A tyrosine sits beside a leucine and a proline on a loop of the bacterial small ribosomal subunit protein uS17, the target of this work. That greasy loop and the lysine-rich strands nearby formed the site for a helical minibinder of 94 residues. All structures and binding outcomes here came from computation, with nothing measured.

Target sequence: MERNSRKVIIGNVVSNKMDKTIVVEVATFVSHPLYKKQMKKTTKFKAHDENNECLIGDRVKIMETRPLSREKRWRLVEILERVK

Starting binder sequence: HELEEEIEEDEALIARLMARFMRVAGQFEASQDRYDAAMEALMDMGDSKERDRLVDRTSDAHEATQDRLLAELDRLFAQVQAVRARLARRRAQQ

Co-folded model of the target and the binder:
Amino acid sequence: MERNSRKVIIGNVVSNKMDKTIVVEVATFVSHPLYKKQMKKTTKFKAHDENNECLIGDRVKIMETRPLSREKRWRLVEILERVK
Amino acid sequence: HELEEEIEEDEALIARLMARFMRVAGQFEASQDRYDAAMEALMDMGDSKERDRLVDRTSDAHEATQDRLLAELDRLFAQVQAVRARLARRRAQQ
């Protein structure tokens, strides 16, 4: 539907137990109208890892893509930092 | 006289809801801090199936806690907004 932007986000891999699928956890900061400072929130995203190359703890960049399944709308672009 | 009592009651209720909101927001922040520390410690354990299992369970438990606390904040906000609207209407009747 929309083709004018592809979002890229950075997070940490928290699961790689499914074939060609990683779960990436991304920190975001949200405001609540009654609370005067931002709160750190974490959100999980499922992403495609074609070659099963990610390890839990890796810091990765993922990019929005067409839906590969009901829950998988992201794909691995790059491993930024390897765990350790 | 009666209207003034209703206004004072609404003001007191808002104060109580705000106090509850601030406590839940503190719980949310504390939970996030505990989660960050737990995950850092787990990543320091090194790569193993046991560590991976603990990461999975810890992240799932935190997600549930985070969702519960955010839902409570949203509920308290809606309550504050409703009482504020009622208070504004009552003040306009004076």
């Amino acid at each position: 539907m929309e083709r004018n932007s592809r979002k890229v986000i950075i997070g940490n891999v928290v699961s790689n137990k499914m074939d060609k699928t990683i779960v990436v956890e991304v920190a975001t900061f949200v405001s609540h109208p009654l609370y005067k400072k931002q709160m750190k929130k974490t959100t999980k995203f499922k992403a495609h890892d074609e070659n099963n190359e990610c390890l839990i703890g890796d810091r990765v960049k993922i990019m929005e893509t067409r839906p590969l399944s009901r829950e998988k709308r992201w794909r691995l672009v790059e491993i930024l930092e390897r765990v350790k | 006289h009666e209207l003034e009592e209703e206004i004072e009651e609404d003001e007191a209720l808002i104060a109580r809801l705000m106090a509850r909101f601030m406590r839940v927001a503190g719980q949310f922040e504390a939970s996030q801090d505990r989660y960050d520390a737990a995950m850092e410690a787990l990543m320091d354990m090194g790569d193993s199936k046991e560590r991976d299992r603990l990461v999975d369970r810890t992240s799932d438990a935190h997600e549930a806690t985070q969702d519960r606390l955010l839902a409570e904040l949203d509920r308290l906000f809606a309550q504050v907004q409703a009482v504020r609207a009622r208070l504004a209407r009552r003040r306009a009747q004076q």

Each mutant was made from the parent sequence, meaning the best design at that point, and compared with it.

## Mutant 1: position 52

According to the structural model, histidine in place of Asp52 left binding essentially unaffected. Both side chains lay against target Ile56 from the binder's second helix, suggesting that this contact did not need a negative charge. The parent sequence kept Asp52.

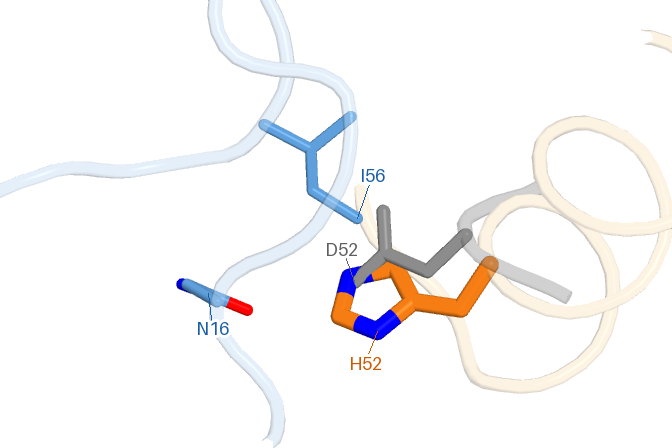
Histidine in place of Asp52 near target Asn16 and Ile56, with the old side chain in gray, the new one in orange and target residues in blue. These views use one predicted model apiece and draw its polar contacts as dashes; some don't hold up in repeat predictions, and the text doesn't count them.

## Mutant 2: position 77

The binder with aspartate in place of Phe77 was predicted to grip the target about as tightly. The phenylalanine, late in the second helix, had covered target His32, Pro33 and Leu34; aspartate lost only the proline. Even a small, charged group seemed tolerable beside this loop, but it was not kept.

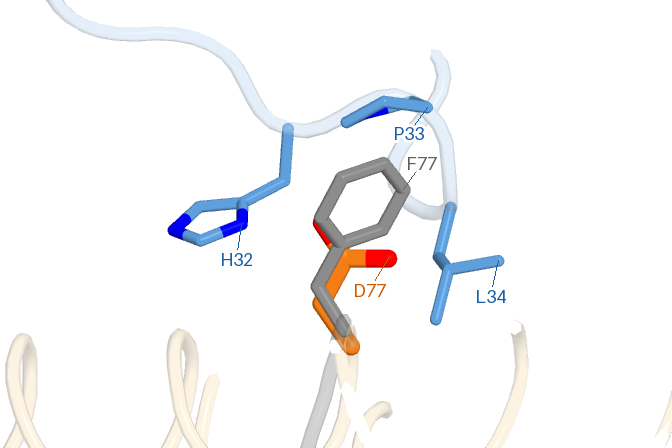
Aspartate in place of Phe77, with target His32, Pro33 and Leu34.

## Mutant 3: position 32

Bottom line on methionine in place of Gln32: improved predicted binding. From the first helix, glutamine had rested on target Lys40 alone, whereas methionine extended to Lys41 and Thr42. Lysine has a long hydrocarbon stem beneath its charge, which probably suited this flexible, nonpolar partner. Binder His62 also picked up a hydrogen bond to target Thr42 as binder Gln66 gave one up. Met32 entered the parent sequence.

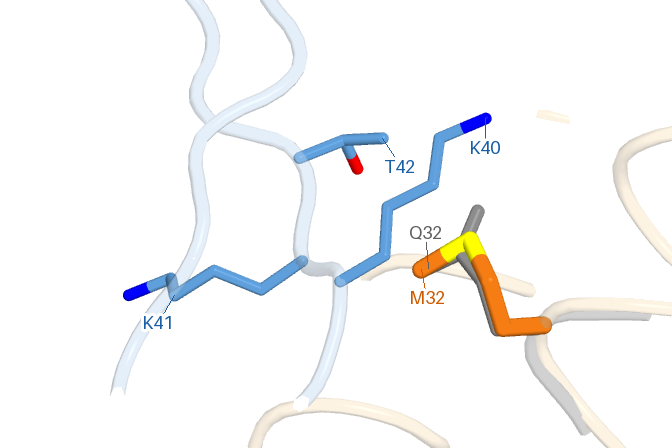
Methionine in place of Gln32, with target Lys40, Lys41 and Thr42.

## Mutant 4: positions 36, 60 and 73

With tyrosine in place of Asp36, asparagine in place of Asp60 and phenylalanine in place of Leu73, modelled binding appeared greatly diminished. The aspartates had formed salt bridges with target Lys40 and Lys44, respectively, and their neutral successors made hydrogen bonds instead. Phenylalanine met target Met39 as leucine had. Lost charge pairing was a plausible cause, though no replacement was tested alone. All were discarded.

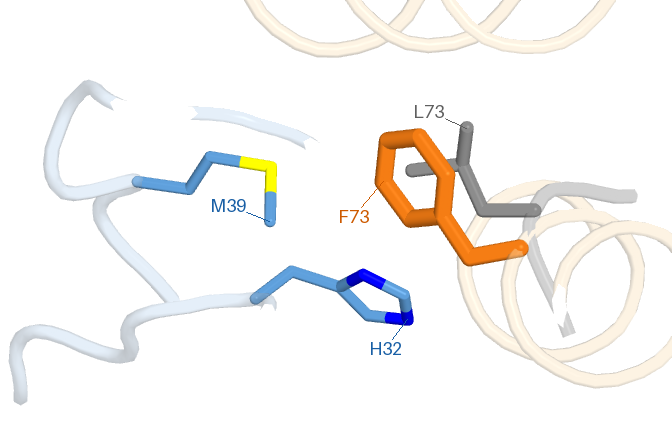
Phenylalanine in place of Leu73, with target His32 and Met39.

## Mutant 5: position 59

In the structural model, arginine in place of Ser59 sharply decreased binding. Serine, midway along the second helix, had hydrogen-bonded to target Lys44, which arginine only grazed. Binder Met43 also came away from target Gly57, and binder Val55 from target Val14 and Ile56. A long, positive side chain beside a lysine may have pushed this end of the interface open. Ser59 stayed.

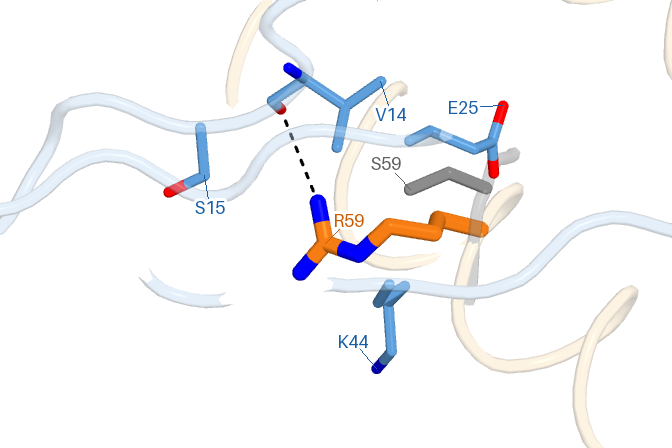
Arginine in place of Ser59, with target Val14, Ser15, Glu25 and Lys44.

## Mutant 6: positions 51, 74 and 80

The form carrying lysine in place of Arg51, threonine in place of Asp74 and isoleucine in place of Val80 was expected to hold the target about as tightly. Arg51 and Asp74 had only brushed target Ile56 and His32; lysine stayed marginal, and threonine found no lasting partner. Isoleucine sat more loosely on target Leu34 than valine had. Binder Phe21, Leu70 and Leu73 lost some packing too, so the contacts did not explain the even result. None was adopted.

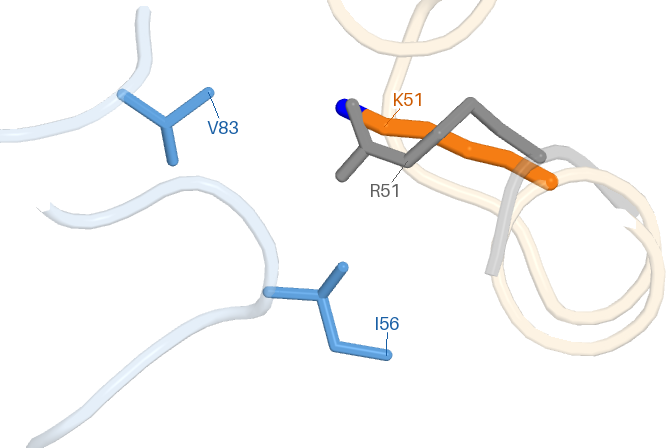
Lysine in place of Arg51, with target Ile56 and Val83.

## Mutant 7: position 35

For arginine in place of the binder's Tyr35, the bottom line was little change in predicted binding. This first-helix tyrosine had leaned on and hydrogen-bonded to target Glu25, and arginine formed a salt bridge there instead. Binder Ser59 gained contacts with target Val14 and Glu25, while binder His62 lost its bond to target Thr42. The glutamate apparently accepted either kind of partner, and the tyrosine remained.

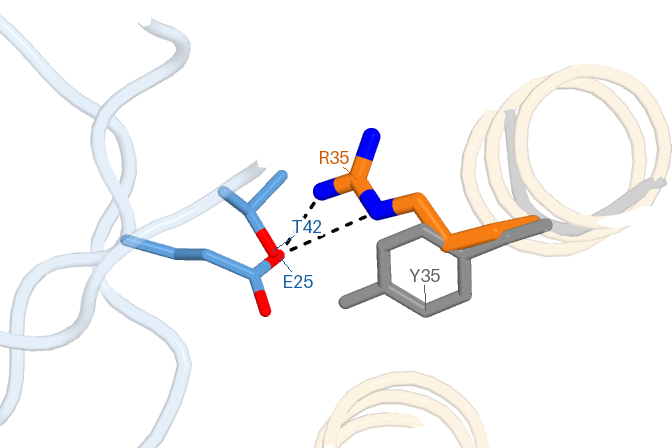
Arginine in place of binder Tyr35, with target Glu25 and Thr42.

## Mutant 8: position 47

In the presence of leucine in place of Asp47, computed binding appeared enhanced. The aspartate, in the loop between the helices, had made no stable contact with the target. Leucine reached target Val83, and binder Arg51 settled against target Ile56. Covering these nonpolar side chains probably extended the interface at its edge. Leu47 was carried forward.

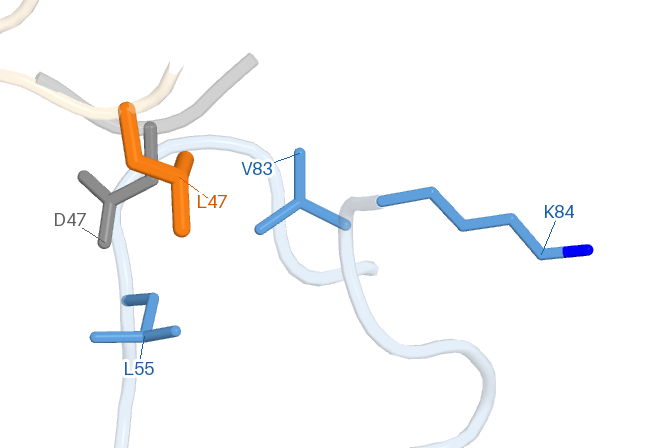
Leucine in place of Asp47, with target Leu55, Val83 and Lys84.

## Mutant 9: position 77

According to the model, histidine in place of Phe77 made little difference to binding. Its smaller, more polar ring covered the same target residues, His32, Pro33 and Leu34, although binder Arg51 slipped off target Ile56. As with aspartate, the position seemed undemanding. The parent sequence was unchanged.

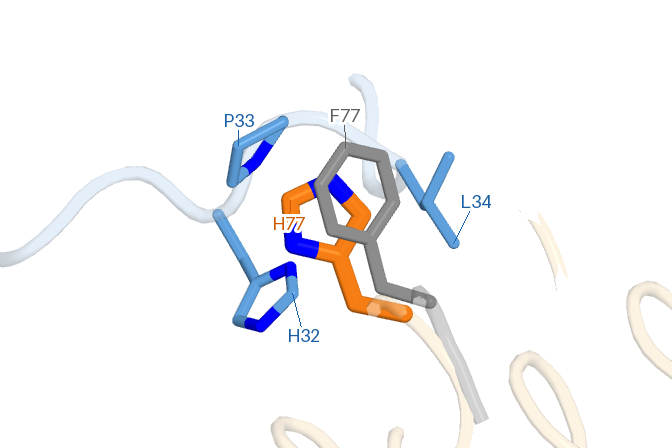
Histidine in place of Phe77, with target His32, Pro33 and Leu34.

## Mutant 10: position 32

The form with alanine in place of Met32 was predicted to grip less tightly. Methionine had spanned target Lys40, Lys41 and Thr42, but alanine scarcely reached Lys40. Binder His62 lost its hydrogen bond to target Thr42, while binder Gln66 gained one to the backbone of target Lys40. Taken with the glutamine result, this suggested that both length and nonpolar character mattered. Met32 was retained.

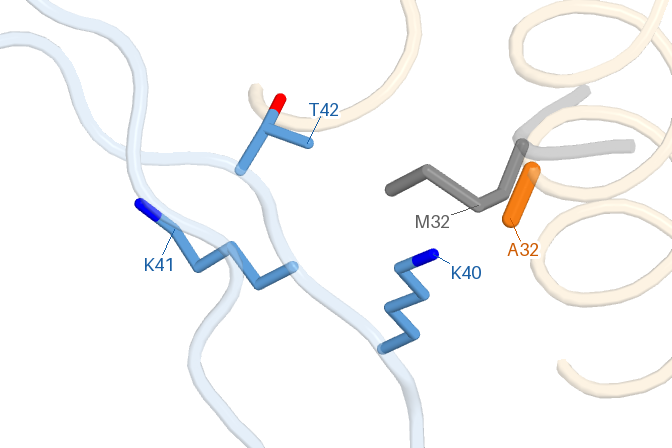
Alanine in place of Met32, with target Lys40, Lys41 and Thr42.

## Mutant 11: position 29

Bottom line on glutamine in place of Glu29: predicted binding largely unaffected. Glutamine preserved this first-helix position's packing and hydrogen bond with target Tyr35 but gave up the salt bridge to target Lys37. Binder Glu63 gained packing against target Lys44. The Lys37 pairing therefore looked dispensable, though Glu29 stayed.

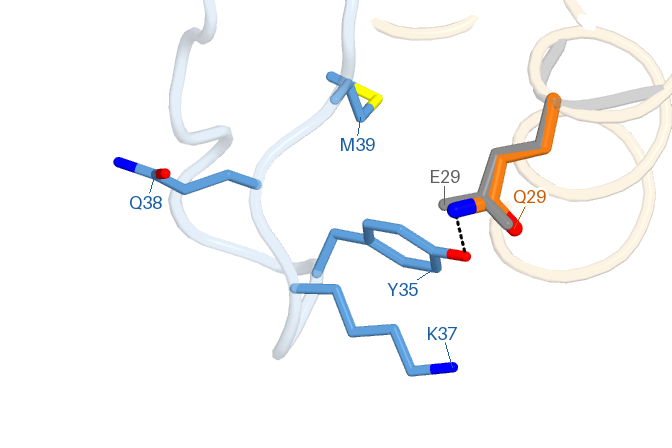
Glutamine in place of Glu29, with target Tyr35, Lys37, Gln38 and Met39.

## Mutant 12: positions 28, 56 and 77

With tyrosine in place of Phe28, glutamate in place of Asp56 and histidine in place of Phe77, modelled binding appeared enhanced. Phe28, on the first helix, had lain across target Met39, Lys40 and Lys41; tyrosine kept Met39 and, with a hydroxyl now available, hydrogen-bonded to the Lys40 backbone. On the second helix, the longer Glu56 traded a salt bridge with target Lys17 for a hydrogen bond to target Ser15 and packing on Ser15 and Ile56. His77 preserved the loop contacts.

Elsewhere, binder Ser59 and Gln66 gained contacts, Met32 and Leu73 lost some, and Glu29 parted from target Lys37. Histidine alone had been neutral, so the benefit probably involved one or both of the other replacements. All three joined the parent sequence.

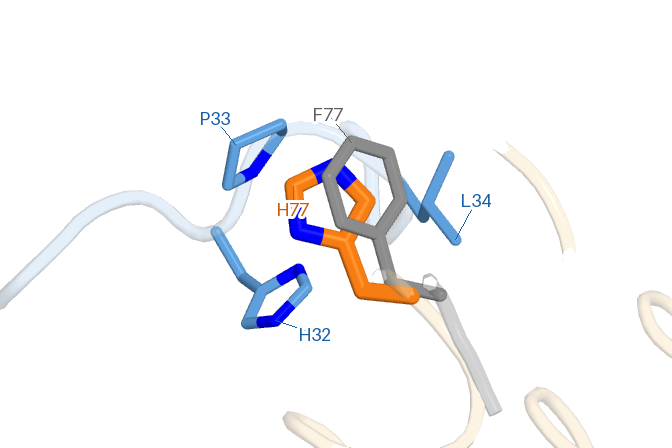
Histidine in place of Phe77, with target His32, Pro33 and Leu34.

## Mutant 13: position 43

The structural model indicated that phenylalanine in place of Met43 left binding about the same. Methionine, late in the first helix, had rested on target Gly57, and the ring added target Asn12. Extra contact with this polar residue evidently offered little, and Met43 was kept.

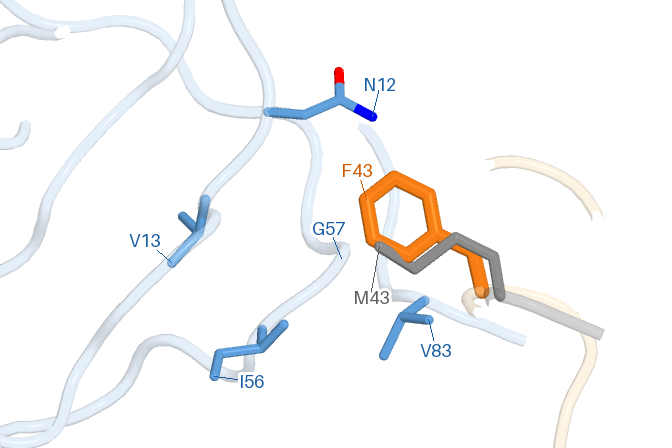
Phenylalanine in place of Met43, with target Asn12, Val13, Ile56, Gly57 and Val83.

## Mutant 14: positions 59, 66 and 70

The binder with tryptophan in place of Ser59, glutamate in place of Gln66 and tyrosine in place of Leu70 was predicted to grip far less tightly. Tryptophan lost serine's hydrogen bond to target Lys44 but made one to Glu25, packing against both and Val14. Glu66 kept glutamine's bonds to target Thr42, and Tyr70 added target Val30 and His32 to leucine's Lys41 contact. These fuller contacts did not account for the drop. Bulk at position 59 was a suspect, given the arginine result, but was not isolated here. The mutant was set aside.

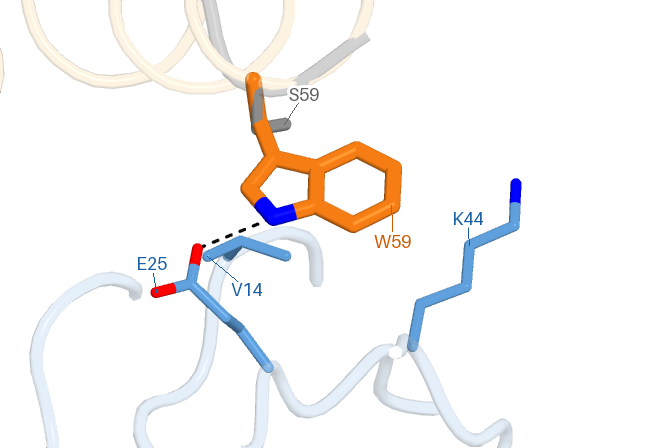
Tryptophan in place of Ser59, with target Val14, Glu25 and Lys44.

## Mutant 15: positions 18, 29 and 77

Bottom line on tyrosine in place of Met18, phenylalanine in place of Glu29 and leucine in place of His77: poorer predicted binding. Tyr18, on the first helix, made only glancing contact with target Leu34, where methionine had fitted. Phe29 lay against target Tyr35 and Met39 but lost the hydrogen bond to Tyr35. Leu77 matched histidine's contacts. Binder Met32 and Arg51 also left target Thr42 and Ile56, respectively. The blame could not be divided, and nothing was kept.

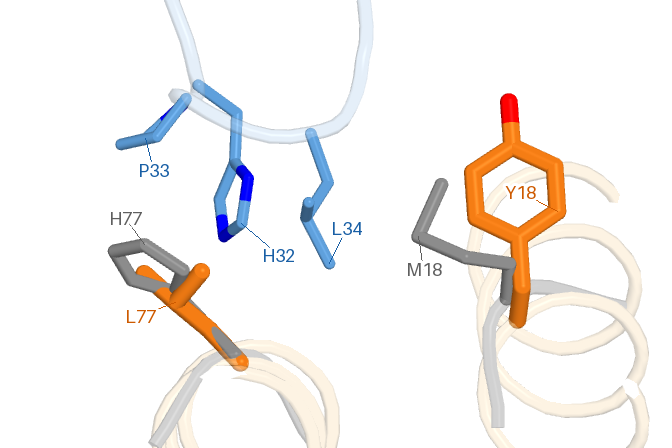
Leucine in place of His77 and tyrosine in place of Met18, with target His32, Pro33 and Leu34.

## Mutant 16: position 29

In the presence of tryptophan in place of Glu29, computed binding appeared diminished. Like glutamate, tryptophan packed against and hydrogen-bonded to target Tyr35. Binder Leu47 gained target Lys84, but Met32 and Arg51 lost the same contacts as in the mutant carrying Phe29. Since glutamine had been tolerated, a large ring here may have shifted how the binder sat. Glu29 remained.

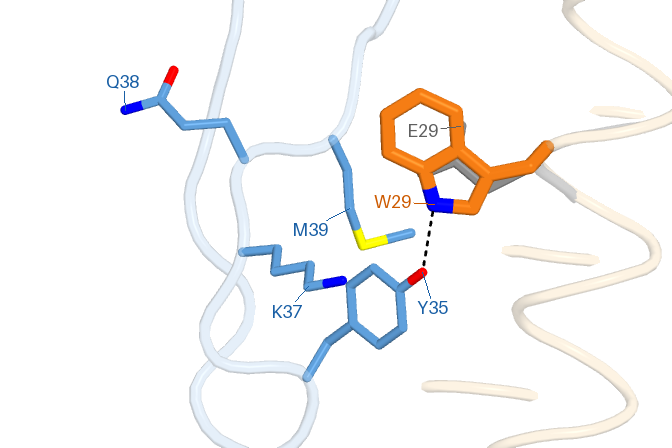
Tryptophan in place of Glu29, with target Tyr35, Lys37, Gln38 and Met39.

## The resulting design

Mutant 12 was the best overall, differing from the start by Tyr28, Met32, Leu47, Glu56 and His77. Its predicted binding was far better than that of the starting binder, and its interface was modelled with confidence.

Final binder sequence: HELEEEIEEDEALIARLMARFMRVAGQYEASMDRYDAAMEALMDMGLSKERDRLVERTSDAHEATQDRLLAELDRLHAQVQAVRARLARRRAQQ

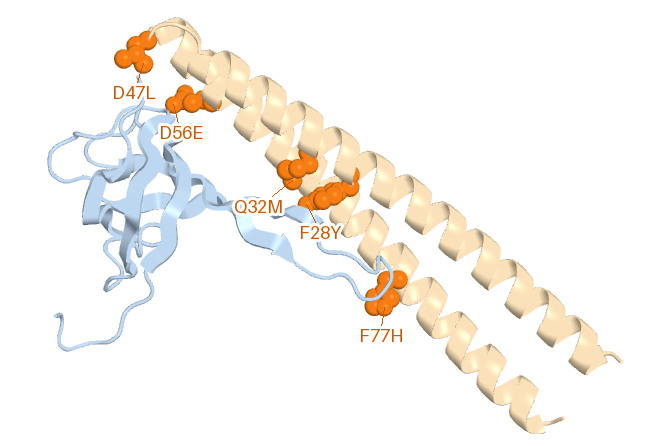
The final complex, with the target in pale blue, the binder in pale orange and side chains that differ from the start as orange spheres.

## What the predictions favored

The predictions favored a long nonpolar side chain at binder position 32, against target Lys40 and Thr42, and a hydrophobic one at 47, against target Val83. Tyr28 and Glu56, hydrogen-bonding to the target's Lys40 backbone and Ser15, were favored as part of a group. Binder Met18, Phe21, Met22, Ala25 and Val80 gave nonpolar cover to the loop bearing target Leu34 and Tyr35, and binder Gln66 bonded to target Thr42, though their individual worth went untested.

The models also supported a small serine at binder position 59, glutamate or glutamine at 29 and, less certainly, acids at 36 and 60 opposite target Lys40 and Lys44. Binder positions 35, 43, 52 and 77 tolerated the alternatives tried. The changes to avoid were arginine and probably other bulky residues at 59, large aromatic rings at 29, shortening Met32 to alanine and, tentatively, neutralizing Asp36 and Asp60 together.